# An antibody Fv against a Lactobacillales helix-turn-helix regulator

Target, a helix-turn-helix transcriptional regulator from Lactobacillales (possibly one domain of it): MYTKEGDNINSILKNSSIKRYRQFAGYTQKSLSSELNIPLSTYRQKEQGRTSFSDNEKEKIKAIFSRKIGRVTIDDIFFN

Starting antibody Fv: VH: QVQLVQSGAEVKKPGSSVKVSCKASGYNISNSYIHWVRQAPGQGLEWIGYILPFLGYLEYNQKFKDKATITADESTNTAYMELSSLRSEDTAVYYCAREPSLRLYWGQGTLVTVSS VL: DIQMTQSPSTLSASVGDRVTITCSASSSVDFIHWYQQKPGKAPKLLIYTTSNLQSGVPARFSGSGSGTEFTLTISSLQPDDFATYYCHQYYGRTYTFGQGTKVEVK

Folding the sequences together gives this model.
């Protein structure tokens, strides 16, 4: 597989925010909040850093993003 | 209603090129992957590549890297795939498909026939 | 790249039969999707994430599996079910279809 610039998607995302990871996973805030079964307004507050994701939410997000992007860690997404 | 409507069938001579369009309605293509898949007569589905338009991010199946060029025009909500140096083996139905939540939803297909 | 191999390539069956189609991945994948395609039509999503029925799909369709082995089952084949079925794996940036299984009238 090739990228536009020949780069690996994980390399592009290094030190990126959760928003960037979500965008590369192909999710809007609405579609991801729906997949997580939480209200859109709640998701927006968490993505902005005003409230925290729960441990269960972090694990789900890791799994969802890994399906598209390839192996990513909770540290990559949440503690960069 | 979300739809992908593709351009009409094409008949082309070997050595020429073709550009197939895929117009989206009911959603904004900017934030969604658009895939291209082909199906030669009597054959299975072959993934060609995708674009994530707002990032200009592209991936191609290696087989099609030098054959296909995928682009998008966010202002018209339309994705494109151009096939170059057409050969008879490129005769196929070409599908675009959008990928919400890791699932593919397909356009109606565009038959490209390459013959003398 | 992960290769997806479907078995059988062609299956002859009668209305009312139980039909099972398998999809084998060359290495472990988290899930697959199943698509149905009728002649002259675009593929239609049938089952997503291994076992979930897409809206509007009859309950006679089911999917199961994990790791490298996945199955699509039609519990009692109906006339509308004669079609070609494709498995589709999606993990990371790898997109691969199985070669297809044509279910045709016996």

The site combined helix residues, including Ile9, Ile12, Gln23, Phe24, Arg67 and Lys68, with loops around Thr3 and Gly26. Antibody residues are marked HC (heavy chain) or LC (light chain) and numbered sequentially along each chain; unmarked residues belong to the target.

At the start, HC Tyr33, HC Leu55 and HC Tyr57 gathered around Phe24, while HC Glu99 formed a salt bridge with Lys68. Each round made one or two swaps in the template, the best design up to that point. All structures and binding effects here were computed, and none was measured.

## The flanks at Ser31, Arg67 and Ile9

In round 1, as a result of HC Pro100→Leu + LC Phe31→Leu, predicted affinity increased. The proline had made no consistent contact, whereas HC Leu100 rested against Ser31. LC Leu31 lay against Arg67 as the phenylalanine had, and neighboring LC Asp30 gained a salt bridge to that arginine. Either swap could have been responsible, and both entered the template.

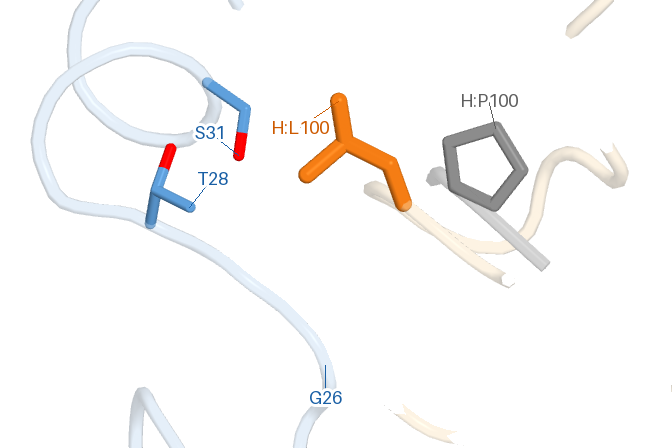
HC Pro100→Leu near Gly26, Thr28 and Ser31, with the old side chain in gray, the new one in orange and target residues in blue. Here and below, any dashes link polar atoms that lie close in one sampled model; some don't hold up in repeat predictions, and the text doesn't count them.

With LC Arg93→Glu applied in round 2, modelled binding was greatly reduced. The arginine had lain against Ile9, but the variant found no reliable position on the target. A shorter, negative side chain may be a poor fit beside a loop that carries Glu5 and Asp7.

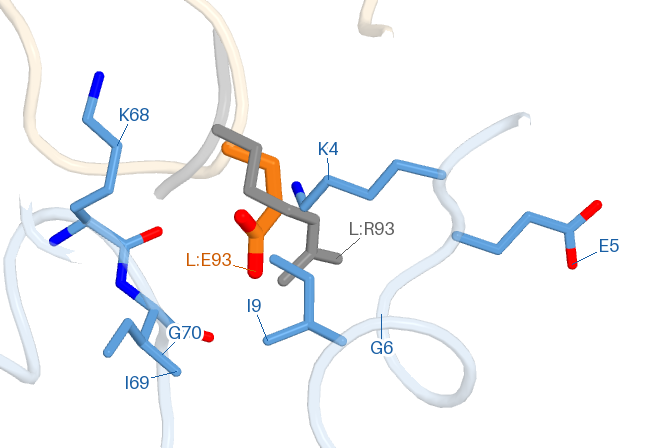
LC Arg93→Glu laid onto the template's pose, near Glu5, Gly6 and Ile9.

Round 3, LC Gly92→Trp + LC Arg93→Gln, was predicted to destabilize the complex. The glycine had only grazed Arg67 and Lys68, and the tryptophan reached Gly70 and Arg71. The glutamine kept the Ile9 contact and hydrogen-bonded to the Lys68 backbone. These additions apparently did not offset losing the arginine's charge or the LC Asp30 salt bridge, which also disappeared. The template stayed as it was.

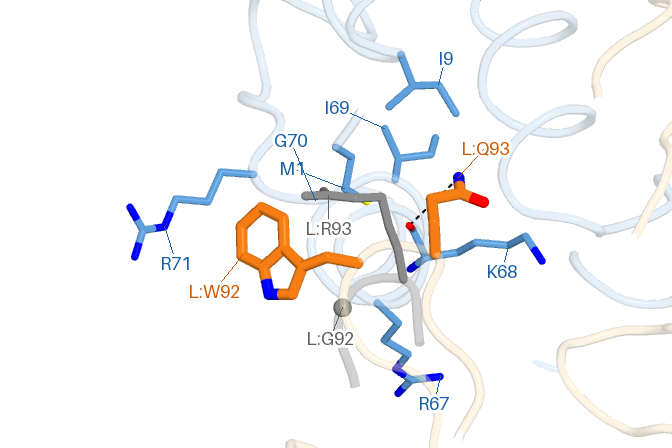
LC Gly92→Trp + LC Arg93→Gln, with Ile9, Arg67, Lys68, Gly70 and Arg71.

## CDR-H2 and the surface around Phe24

Round 4 assessed HC Tyr50→Arg + HC Leu52→Pro, and the variant was predicted to bind far less strongly than the template. The tyrosine had just brushed Lys68, and the leucine had leaned on Phe24. After the swaps, no convincing complex emerged. Arginine might repel Lys68, and proline might distort the loop, but the two effects could not be separated.

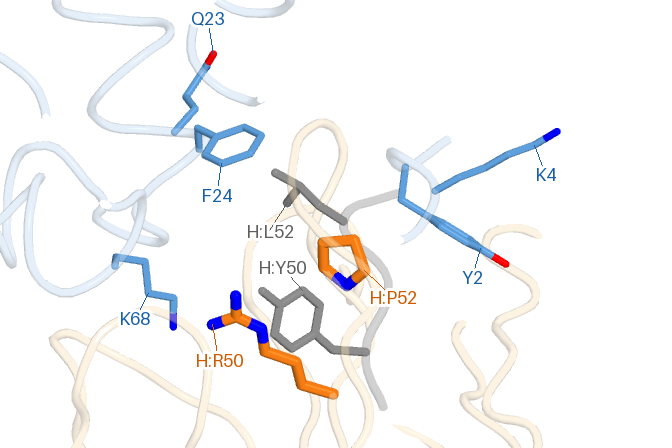
HC Tyr50→Arg + HC Leu52→Pro, with Gln23, Phe24 and Lys68.

In round 5, HC Tyr57→Lys + HC Leu58→Thr seemed to hurt computed binding badly. The tyrosine had covered Ile9, Ile12 and Phe24, while the leucine lightly touched Tyr2 and Thr3. This variant also failed to settle into a dependable pose. A charged lysine is plausibly a poor cover for three hydrophobic residues, though the threonine may have contributed.

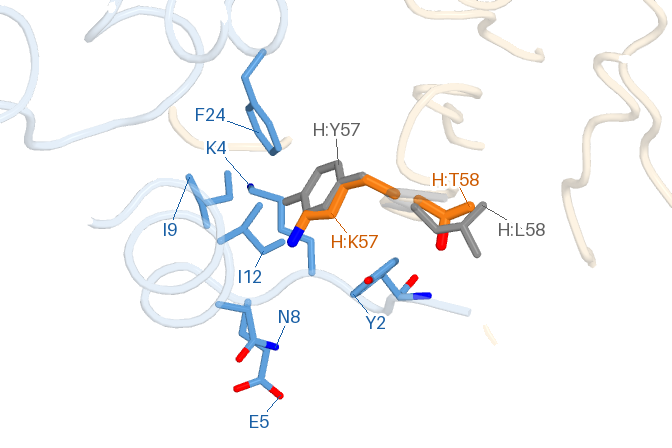
HC Tyr57→Lys + HC Leu58→Thr laid onto the template's pose, near Tyr2, Ile9, Ile12 and Phe24.

When round 6 introduced HC Tyr57→Leu + LC Leu31→Phe, the binder was expected to hold the target less strongly. HC Leu57 reached Phe24 but neither isoleucine, and the restored LC Phe31 made no lasting contact. The antibody shifted, losing both the HC Leu52 contact with Phe24 and the LC Asp30 salt bridge. Together with round 5, this suggested that HC position 57 needs a ring's breadth, although neither round changed it alone.

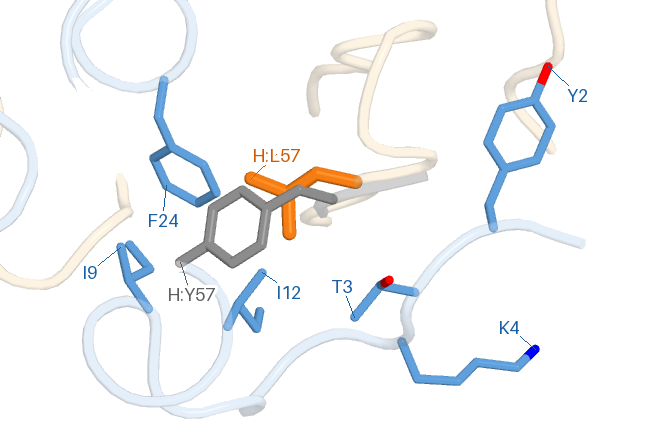
HC Tyr57→Leu, with Ile9, Ile12 and Phe24.

As a result of HC Leu55→Phe in round 7, predicted affinity rose. The leucine had touched only Phe24, whereas the ring spread across Ile12, Arg20, Gln23 and Phe24. It probably buried more nonpolar surface, including the carbon stems of the arginine and glutamine. The gain came even though HC Phe54 lost its packing on Gln23 and HC Glu59 moved against the similarly charged Glu5. The swap joined the template.

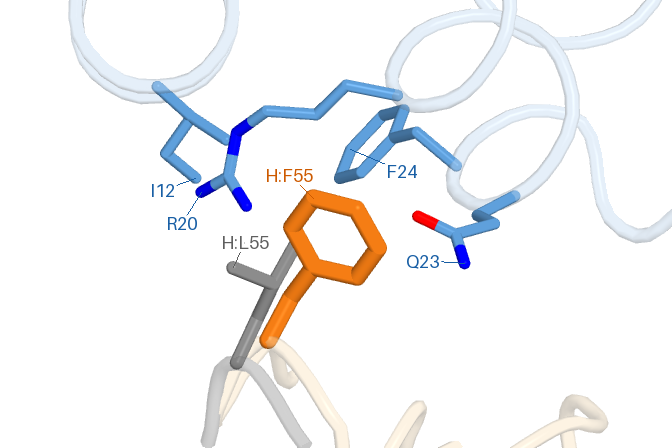
HC Leu55→Phe, with Ile12, Arg20, Gln23 and Phe24.

## Across the face from Ile9 to Lys68

With HC Tyr33→Trp + LC Tyr95→Glu applied in round 8, modelled binding dropped sharply. The tryptophan kept the tyrosine's hydrogen bond to the Phe24 backbone and its contact with Lys68, trading Gly26 for packing on Phe24. LC Glu95 formed a salt bridge with Lys68, which the tyrosine had scarcely touched in this template. These contacts do not explain so large a loss. One possibility is that burying a second acid near a lysine already paired with HC Glu99 was costly.

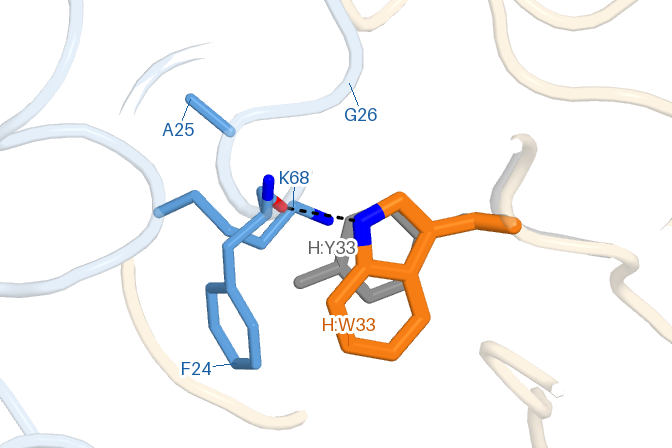
HC Tyr33→Trp, with Phe24, Ala25, Gly26 and Lys68.

Round 9, HC Phe55→Glu, strongly destabilized the predicted complex. The glutamate made a salt bridge with Arg20 and still touched Phe24, but it gave up Ile12 and Gln23, and the binder moved on the target. An ion pair was apparently a poor exchange for broad hydrophobic cover.

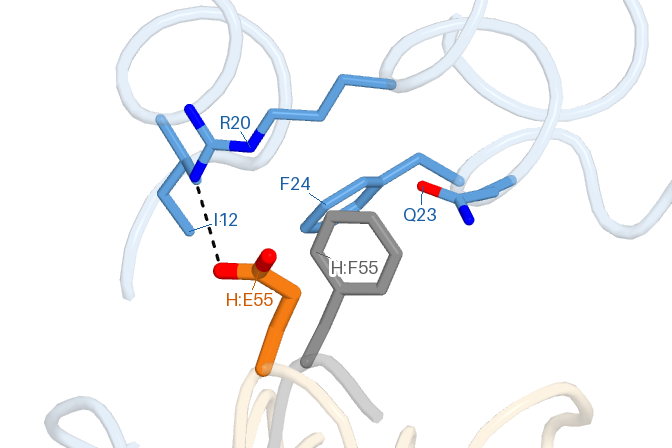
HC Phe55→Glu, with Ile12, Arg20, Gln23 and Phe24.

The round 10 variant, LC Arg93→Ser, was computed to bind much less strongly than the template. Where arginine had met Ile9, serine left the antibody without a trustworthy pose. Serine is neutral, so charge repulsion alone could not account for the results at this position. Length probably mattered too, since glutamine had still reached Ile9 in round 3.

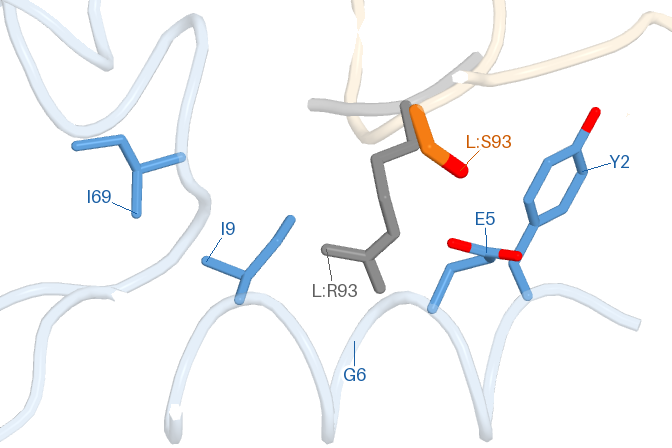
LC Arg93→Ser laid onto the template's pose, near Glu5, Gly6 and Ile9.

In round 11, HC Tyr33→Val appeared to do severe damage to predicted binding. Valine retained contact with Lys68 but lost Gly26 and the hydrogen bond to the Phe24 backbone. The pose moved, and the LC Asp30 salt bridge broke. The tyrosine likely helped position the antibody through a reach and a hydroxyl that valine lacks. Rounds 8 through 11 left the template unchanged.

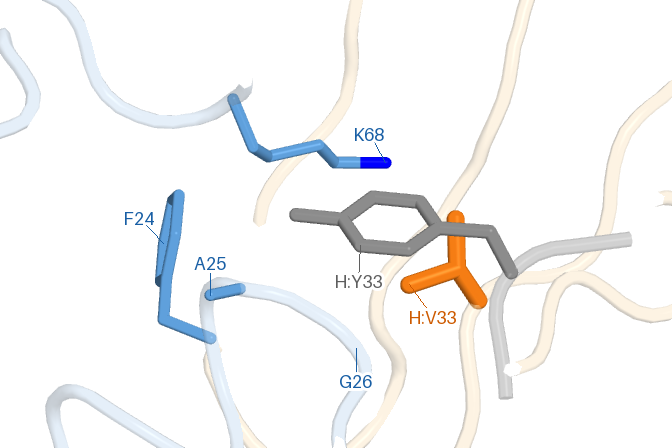
HC Tyr33→Val, with Phe24, Gly26 and Lys68.

## Around Gln23, Gly26 and Tyr2

Once round 12 introduced HC Phe54→Leu + LC Gly92→Asn, the binder was expected to bind more strongly. The phenylalanine had only skimmed Arg20 and Gln23, while the leucine settled onto Gln23, and HC Tyr57 picked up Thr3. The asparagine made no persistent contact. The glycine's backbone hydrogen bond with Arg67 was lost, as was the LC Asp30 salt bridge, so that bridge was evidently dispensable. The smaller leucine may have fitted better beside HC Phe55, but neither swap was tested alone. Both were carried forward.

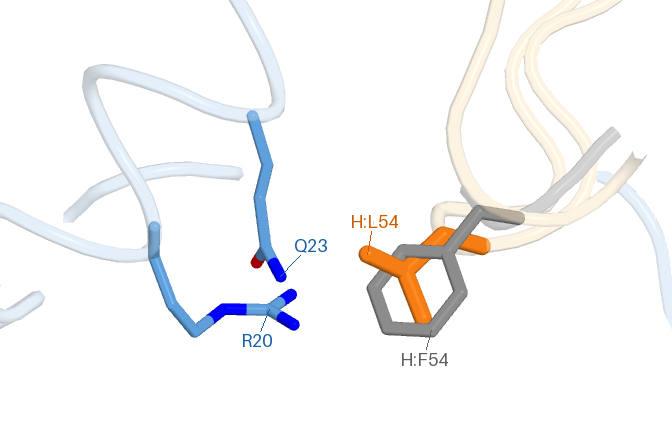
HC Phe54→Leu, with Arg20 and Gln23.

As a result of HC Ser101→Trp + LC Tyr90→Gly in round 13, predicted affinity fell steeply. The serine had rested on Tyr27, hydrogen-bonded to Ser31 and made a backbone-to-backbone bond with Gly26. The tyrosine had lain against Lys68 and bonded to its backbone. No credible binding arrangement remained. Tryptophan may have crowded a close polar fit, while glycine removed a support for Lys68.

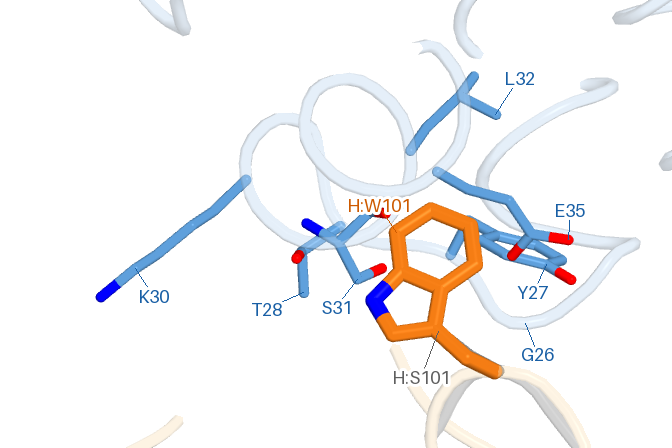
HC Ser101→Trp laid onto the template's pose, near Gly26, Tyr27 and Ser31.

With HC Phe55→Leu applied in round 14, binding was presumably reduced, according to the prediction. Leucine kept Arg20, Gln23 and Phe24 but missed Ile12 and Leu13, both of which the ring had reached by then. HC Ser101 also lost its bonds to Gly26 and Ser31. This reversal of round 7 supported the value of the larger ring, which stayed in the template.

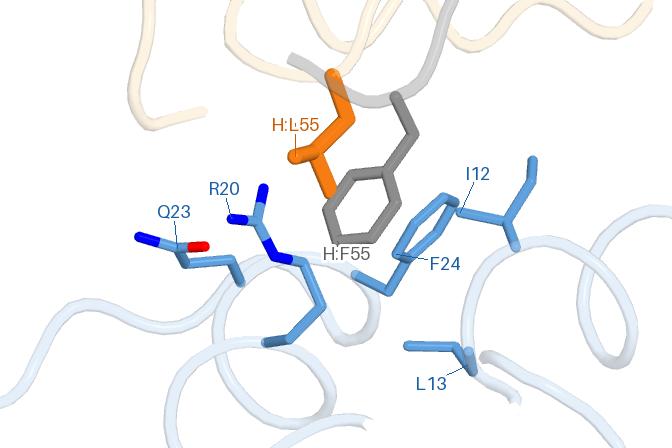
HC Phe55→Leu, with Ile12, Leu13, Arg20, Gln23 and Phe24.

Round 15, HC Ile51→Val, left the modelled complex about as stable as before. The isoleucine had no regular target contact, and the valine touched Tyr2. HC Tyr33 lost its packing on Phe24, while HC Glu59 drew away from Glu5. These small changes may have cancelled out, and the swap was not kept.

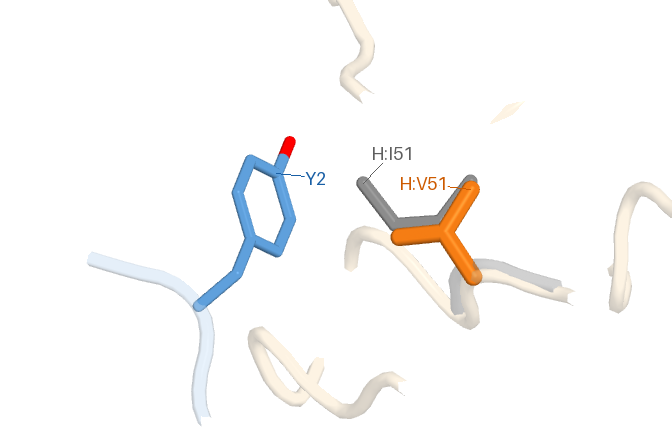
HC Ile51→Val, with Tyr2.

## The interface as a whole

The best design came from round 12. It carried HC Phe54→Leu + HC Leu55→Phe + HC Pro100→Leu + LC Phe31→Leu + LC Gly92→Asn. It was predicted to bind far better than the start, with moderate confidence in the modelled interface.

Final sequence: VH: QVQLVQSGAEVKKPGSSVKVSCKASGYNISNSYIHWVRQAPGQGLEWIGYILPLFGYLEYNQKFKDKATITADESTNTAYMELSSLRSEDTAVYYCARELSLRLYWGQGTLVTVSS VL: DIQMTQSPSTLSASVGDRVTITCSASSSVDLIHWYQQKPGKAPKLLIYTTSNLQSGVPARFSGSGSGTEFTLTISSLQPDDFATYYCHQYYNRTYTFGQGTKVEVK

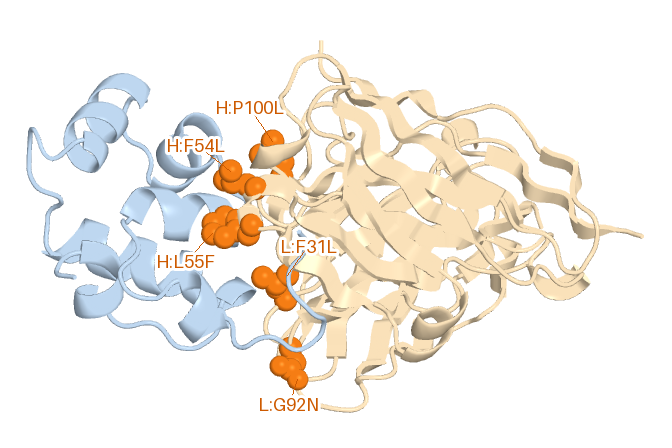
The final complex, with the target in pale blue, the binder in pale orange and side chains that differ from the start as orange spheres.

The predictions favored broad hydrophobic cover over Ile12, Leu13 and Phe24, supplied by phenylalanine at HC 55 and, less directly shown, tyrosine at HC 57. They also favored tyrosine at HC 33, bonded to the Phe24 backbone, and arginine at LC 93, which lay on Ile9 and bonded to the Asp7 backbone in the final design.

Lys68 was held by HC Glu99, LC Tyr90 and LC Tyr95, and the small, polar HC Ser101 fitted against Gly26 and Ser31, although none of these was tested alone. Leucines at HC 54, HC 100 and LC 31 suited the edges, with the caveat that each arrived in a paired swap.

The predictions argued against shortening HC Tyr33, HC Phe55 or LC Arg93, and against placing charges on the hydrophobic patch. Both variants that traded an aromatic ring for a salt bridge fared much worse.